Q: The target is an AsnC-type helix-turn-helix domain protein from Pseudomonas: MKLDTIDLHILRVLQQEGSLHNLELAKRVALSASPCSRRVRELEVNGVIDRYVAVVNPDKIGKSITLFARVWLKSQGAEAIEQFSSLVHSLPEVLECHLMASECHFLLKVVVPDLDAFGLFQLTYLGNAHGVRSVKTEVPMKTLKSTTALPLQKGILSGQ

The starting design is a 66-residue minibinder: MVEEFKKLSDKEWIKEYVELRDFLHNLKIYIAEVKSKKLYKKAKKIYAEASKLADQFLEVYKKRNQ

The two are predicted to dock like this:
């Protein structure tokens, strides 16, 4: 699917205000309702718009602790990587999991309610039984920026 | 030791505790695989002592935060 400047404008608006009604979105991008709705449907059907979700404010639902865990496995073989990946995919505490190129270790973004829960999470899931050789946990002092918005300028995207 | 802990900010507390937990966790992984009985006994003793320190850290943090 090729994206034009109107499609990019729709995406920029929706990345900030995903719950906008069609009429308001159409006004923002200088379209009438029908052509706007058609473009949004095409973006959805083609998977350019992946999904819609609410972004929950963690401060409003009580205290939680965000951590970044680096995890090194005993083996770098495909089976060990697949088994650990499958485990973390099932864990609601793990918000992100990346296999890092530099040392072939995993980088996890983990959310737990408190330090007791962190200790239990670490003991239960990041141990010898799951092929883990060692862990290193990083604590963000402050989250200075967190956004899901991709930069959607013509020079960044291929196509016309 | 307890008085020194009381001087840390909440984020500094979390950082220090997490570092101590990583040490304990990595040591536990080592203990599970060590073959030498002498090293096993020494590592378990270190683990027990460091675990007590971690418990003290956590208790001070909890009292400061409710």
């Amino acid at each position: 699917m090729k994206l034009d400047t109107i499609d990019l404008h729709i995406l920029r608006v929706l990345q900030q205000e995903g719950s906008l009604h069609n009429l308001e979105l159409a006004k923002r991008v200088a379209l009438s309702a029908s052509p706007c709705s058609r473009r949004v449907r095409e973006l959805e059907v083609n998977g350019v718009i992946d999904r819609y979700v609410a972004v929950v404010n963690p401060d409003k639902i009580g205290k939680s602790i965000t951590l970044f865990a680096r995890v090194w496995l005993k083996s770098q073989g495909a089976e060990a990587i697949e088994q650990f990946s499958s485990l973390v995919h099932s864990l609601p505490e793990v918000l992100e999991c990346h296999l890092m190129a530099s040392e072939c270790h995993f980088l996890l973004k983990v959310v737990v309610p408190d330090l007791d829960a962190f200790g239990l999470f670490q003991l239960t899931y990041l141990g010898n039984a799951h092929g883990v050789r060692s862990v290193k946990t990083e604590v963000p002092m402050k989250t200075l920026k967190s956004t899901t918005a991709l930069p959607l300028q013509k020079g960044i995207l291929s196509g016309q | 030791m307890v008085e020194e802990f009381k001087k840390l900010s909440d984020k500094e507390w979390i950082k220090e505790y997490v570092e101590l937990r990583d040490f304990l966790h990595n040591l536990k992984i080592y203990i599970a695989e060590v073959k030498s009985k002498k090293l096993y006994k020494k590592a378990k003793k270190i683990y027990a002592e460091a675990s007590k320190l971690a418990d003290q850290f956590l208790e001070v943090y909890k009292k400061r935060n409710q």

How does it sit?

A: Binder helix 2 lies along a target helix and strand. Its I14 and V18 cover a hydrophobic patch formed by target L115, F118 and V139, while its D22 and N26 hydrogen-bond to the strand's backbone. Binder helix 3 also reaches target L115 and D116. All structures and outcomes here are computed, not measured.

Q: The first step mutates the binder with H25I+E33D+K37E. That would impair recognition of the target. True?

A: Not true; predicted recognition improves, making this the current lead. In helix 2, I25 gives up histidine's hydrogen bond to the target L126 backbone but adds contact with L123 and G127, plausibly suiting that largely nonpolar surface. D33 keeps the salt bridge to target K74, and position 37 stays off the interface. No mutation can be credited alone.

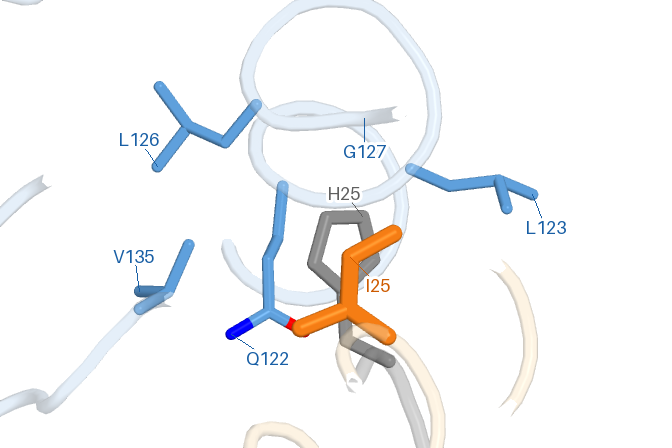
H25I beside target Q122, L123, L126, G127 and V135, with the old side chain gray, the new one orange and target residues blue. Dashes in these pictures mark polar contacts in a single prediction; the discussion ignores those that don't recur across predictions.

Q: Is I14V+V18A+D33L+Y61E harmful or helpful?

A: Very harmful, apparently: no reliable binding arrangement is predicted. Shrinking binder I14 and V18 probably underfills the hydrophobic patch, E61 puts charge where tyrosine meets target L115, and L33 cannot pair with target K74.

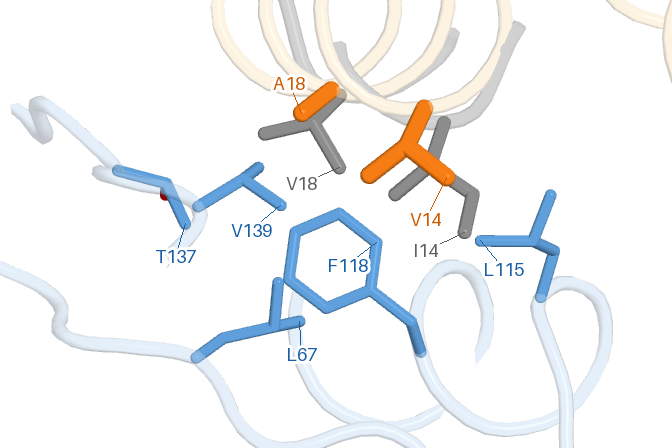
V18A and I14V, overlaid on the lead's pose, near target L115, F118 and V139.

Q: After V18M+R21N+A32V+L58R, does binding go down?

A: Yes, predicted binding falls sharply, with no convincing complex. In the lead, binder V18 and R21 rest against target F118, A32 against N128, and L58 against L115 and D116. Longer methionine or charged arginine may fit the patch poorly, but the cause is unresolved.

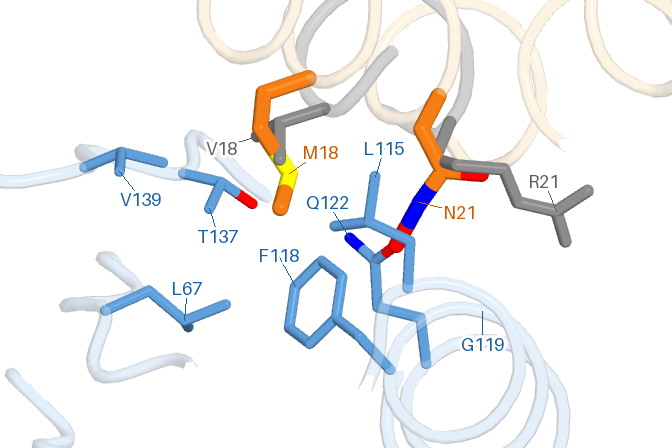
V18M and R21N near target F118, Q122, T137 and V139.

Q: Any binding penalty from E4F+Y17F+I29N?

A: Yes, a large predicted penalty, and the placement becomes uncertain. Binder position 4, in helix 1, has no lasting target contact in the lead. Y17, which touches target L115, loses its hydroxyl, and position 29 turns polar beside the target's G127 loop. The contacts don't identify a culprit.

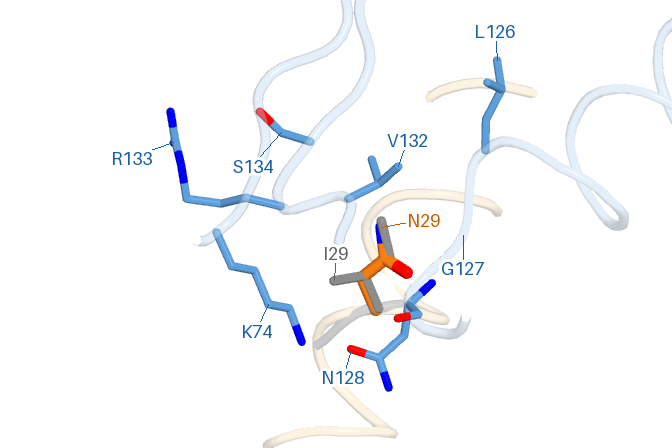
I29N, overlaid on the lead's pose, near target L126, G127, N128 and V132.

Q: Is the N26L+L58M variant going to bind worse?

A: Yes, far worse in the prediction, with no dependable docking. Leucine's side chain cannot replace binder N26's hydrogen bond to the target V135 backbone, a plausible cause, though M58 also changes the packing beside target L115.

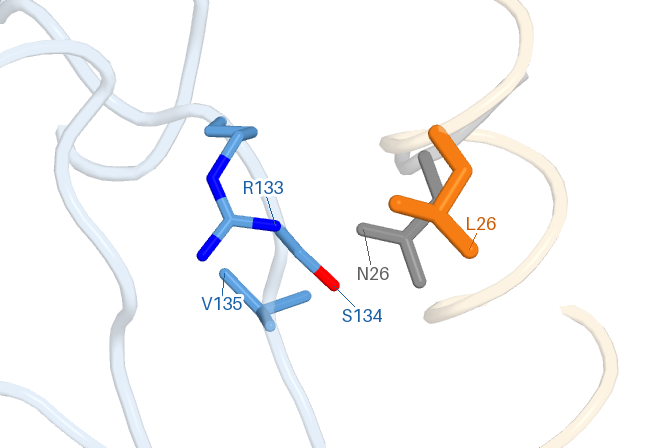
N26L beside target R133, S134 and V135.

Q: I14M+R21Q+L58M+Y61L would impair recognition. True?

A: True, predicted recognition suffers greatly. Binder M14 adds target I65 and M58 retains leucine's partners, but Q21 shifts from target F118 to G119, and L61 only grazes L115. Thinner coverage of the hydrophobic patch may be responsible.

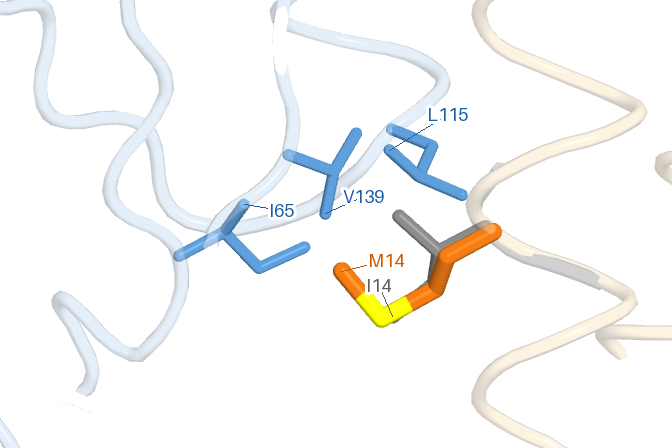
I14M among target I65, L115 and V139.

Q: Is I29N+S51K harmful or helpful?

A: Helpful, apparently; predicted binding improves and this becomes the current lead. Where isoleucine only packs against the target loop, binder N29 hydrogen-bonds to the backbone of L126, N128 and V132. An amide suits exposed backbone, and K51 has no stable target contact, so N29 is the likelier contributor. Its earlier poor showing probably reflects the accompanying mutations.

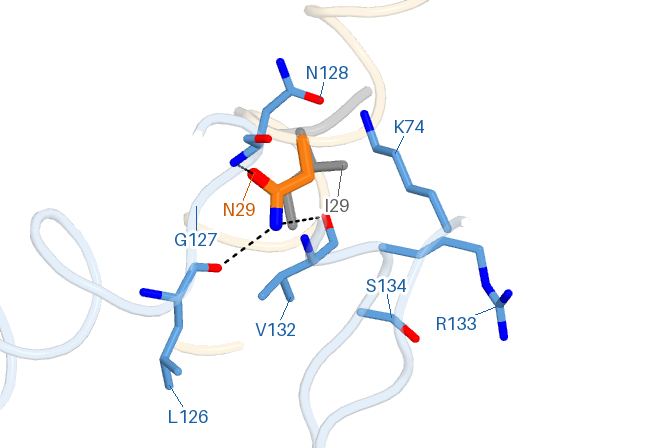
I29N beside target L126, G127, N128 and V132.

Q: After K6A+W13Q+R21S+A43L, does binding go down?

A: No, predicted binding goes up, and these mutations join the current lead. Binder S21 keeps arginine's contact with target F118 and adds a hydrogen bond to Q122. Binder I14 gains target I65, although I25 loses target V135 and K28 loses L123. The other mutations lie off the interface but could affect the fold.

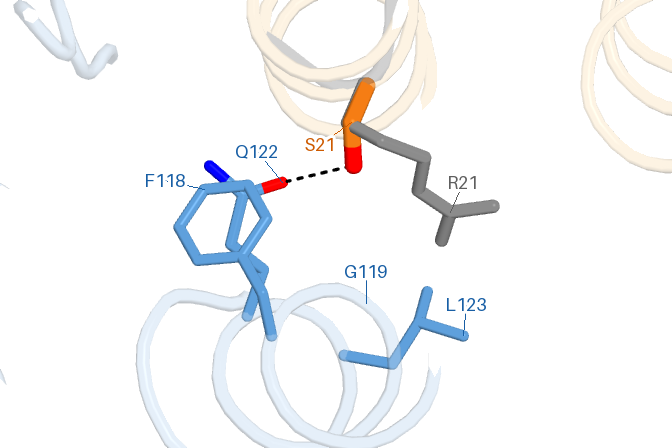
R21S near target F118 and Q122.

Q: Any binding penalty from I25S+A32W+Y47M?

A: Yes, a heavy one is predicted. Binder S25 retains target Q122 but loses L123 and L126, suggesting this spot needs more bulk. W32 finds no partner beyond target N128, M47 drops tyrosine's faint contact with target L123, and binder N29 loses its bond to L126.

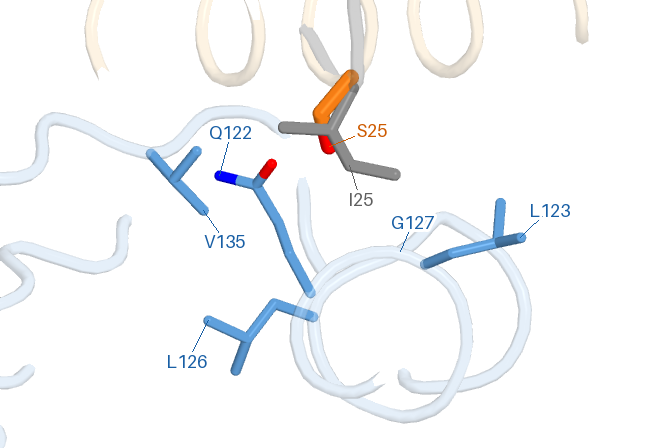
I25S near target Q122, L123 and L126.

Q: Is the I14W+V18Y+N29F variant going to bind worse?

A: Yes, far worse, with no credible complex predicted. Large rings at binder positions 14 and 18 may crowd the patch around target V139, and phenylalanine cannot supply N29's side-chain hydrogen bonds.

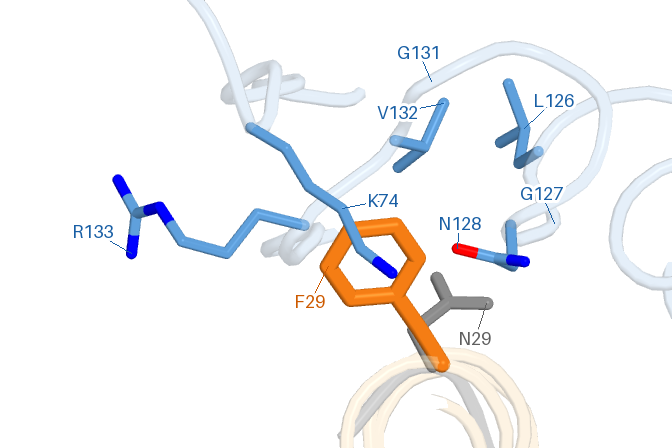
N29F, overlaid on the lead's pose, near target L126, N128 and V132.

Q: D22Y+I25G+D33Q would impair recognition. True?

A: True, severely, and the prediction settles on no trustworthy arrangement. The mutations remove binder D22's carboxylate, which bonds to target Q122 and T137, along with I25's hydrophobic side chain and D33's charge opposite target K74. Glycine may also loosen helix 2.

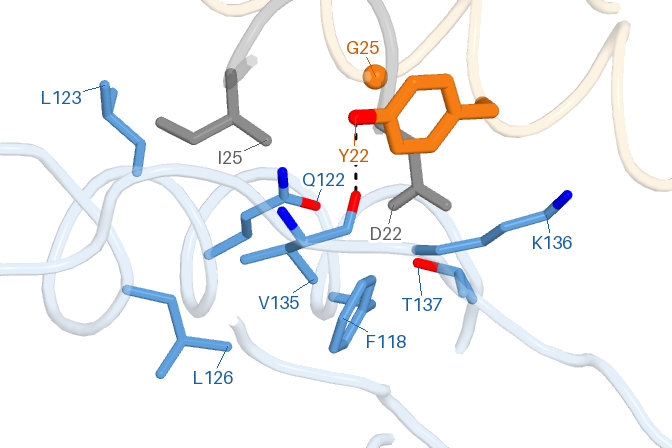
D22Y and I25G near target Q122, L123, L126 and T137.

Q: Is K11R+S21T+N26Q harmful or helpful?

A: Very harmful, apparently, by the prediction. Binder R11 still touches target M141, and T21 keeps the Q122 bond but loses F118. Q26 loses the bond to the target V135 backbone; one extra methylene may misplace its amide.

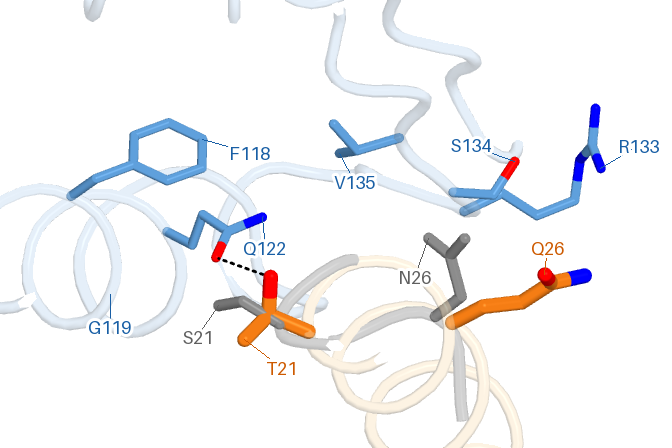
N26Q and S21T near target F118, Q122, S134 and V135.

Q: After V18A+D33N, does binding go down?

A: Yes, predicted binding goes down. Binder A18 keeps target F118 and T137 but no longer reaches V139, while neutral N33 trades the K74 salt bridge for glancing contact. Either loss could matter.

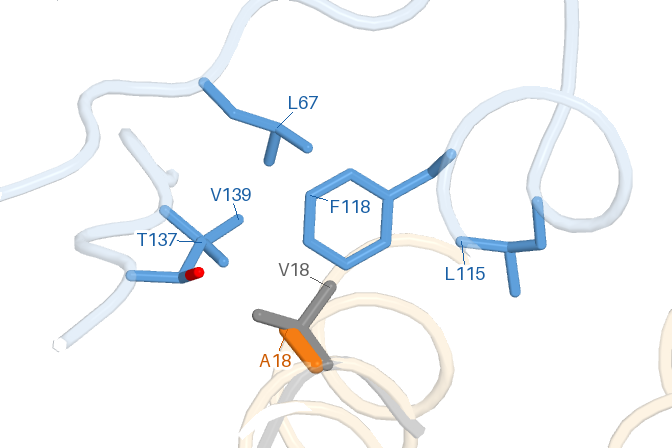
V18A near target F118, T137 and V139.

Q: Any binding penalty from S36D+K42E+K62R?

A: None; it's a predicted bonus, and the current lead takes these mutations. In helix 3, binder R62 preserves the salt bridge to target D116, perhaps with better geometry. D36, in a loop, and E42 stay off the interface, while N29 adds packing against target N128. The contacts don't clearly explain the gain.

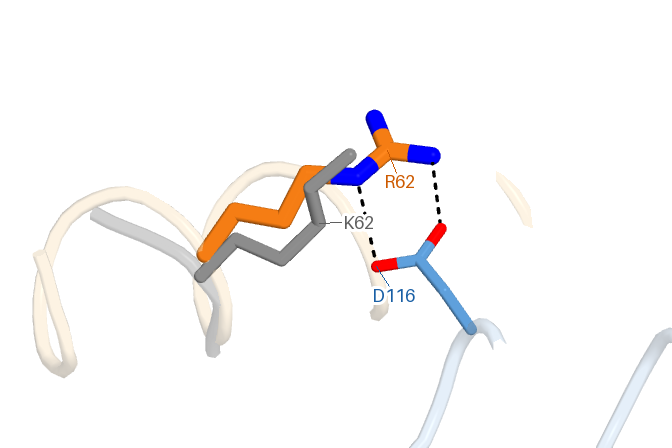
K62R beside target D116.

Q: Is the N26Q+N29V variant going to bind worse?

A: Yes, the predicted binding is far worse. Binder Q26 again misses the target V135 backbone, and V29 touches target N128 and R133 without any of asparagine's hydrogen bonds. This supports a role for backbone recognition.

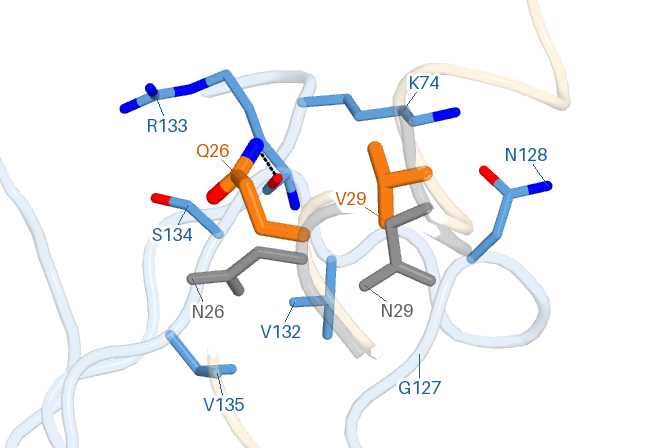
N29V and N26Q near target N128, V132, R133 and V135.

Q: K15L+S21Q+D33T would impair recognition. True?

A: True, predicted recognition is impaired. Binder L15 contacts target V139 more fully than lysine, but Q21 loses the Q122 bond, T33 loses the K74 salt bridge, and N29 loses its bonds to target K74 and L126. The extra packing seemingly cannot compensate.

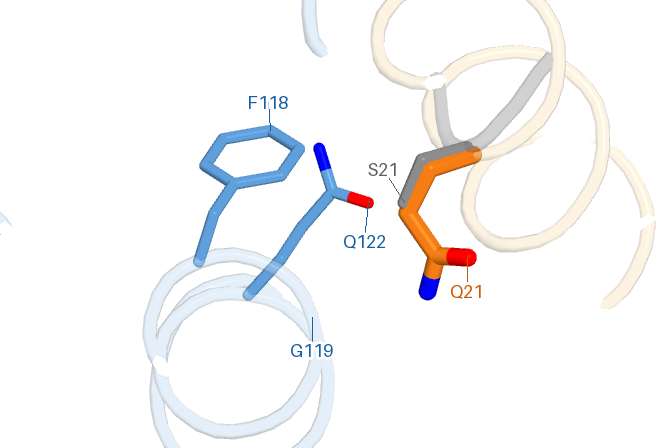
S21Q near target F118, G119 and Q122.

Q: Which design comes out best?

A: The one combining H25I+E33D+K37E, I29N+S51K, K6A+W13Q+R21S+A43L and S36D+K42E+K62R. It has a confidently modelled interface and is predicted to bind far better than the start: MVEEFAKLSDKEQIKEYVELSDFLINLKNYIADVKDEKLYKELKKIYAEAKKLADQFLEVYRKRNQ

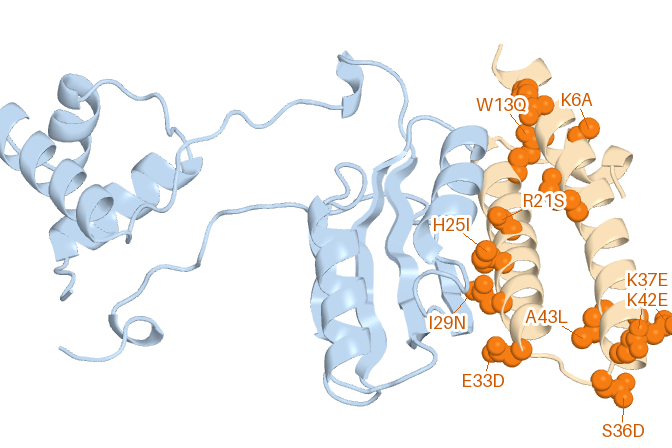
The final complex, target pale blue and binder pale orange, with side chains that differ from the start as orange spheres.

Q: What does this target want from a binder?

A: The predictions favor medium, branched hydrophobic side chains at binder I14 and V18 over target L115, F118 and V139, flanked by Y17, L58 and Y61, with I25 against target L123 and L126. They favor short polar side chains for hydrogen bonding: S21 to target Q122, D22 to Q122 and T137, N26 to the V135 backbone, and N29 to the loop backbone. At the edges, they favor acidic D33 opposite target K74 and basic R62 opposite D116.

Since mutations come in groups, individual preferences remain inferences. Still, the predictions argue against shrinking or greatly enlarging the hydrophobic anchors, lengthening N26, making either asparagine nonpolar, or removing the charge at binder position 33.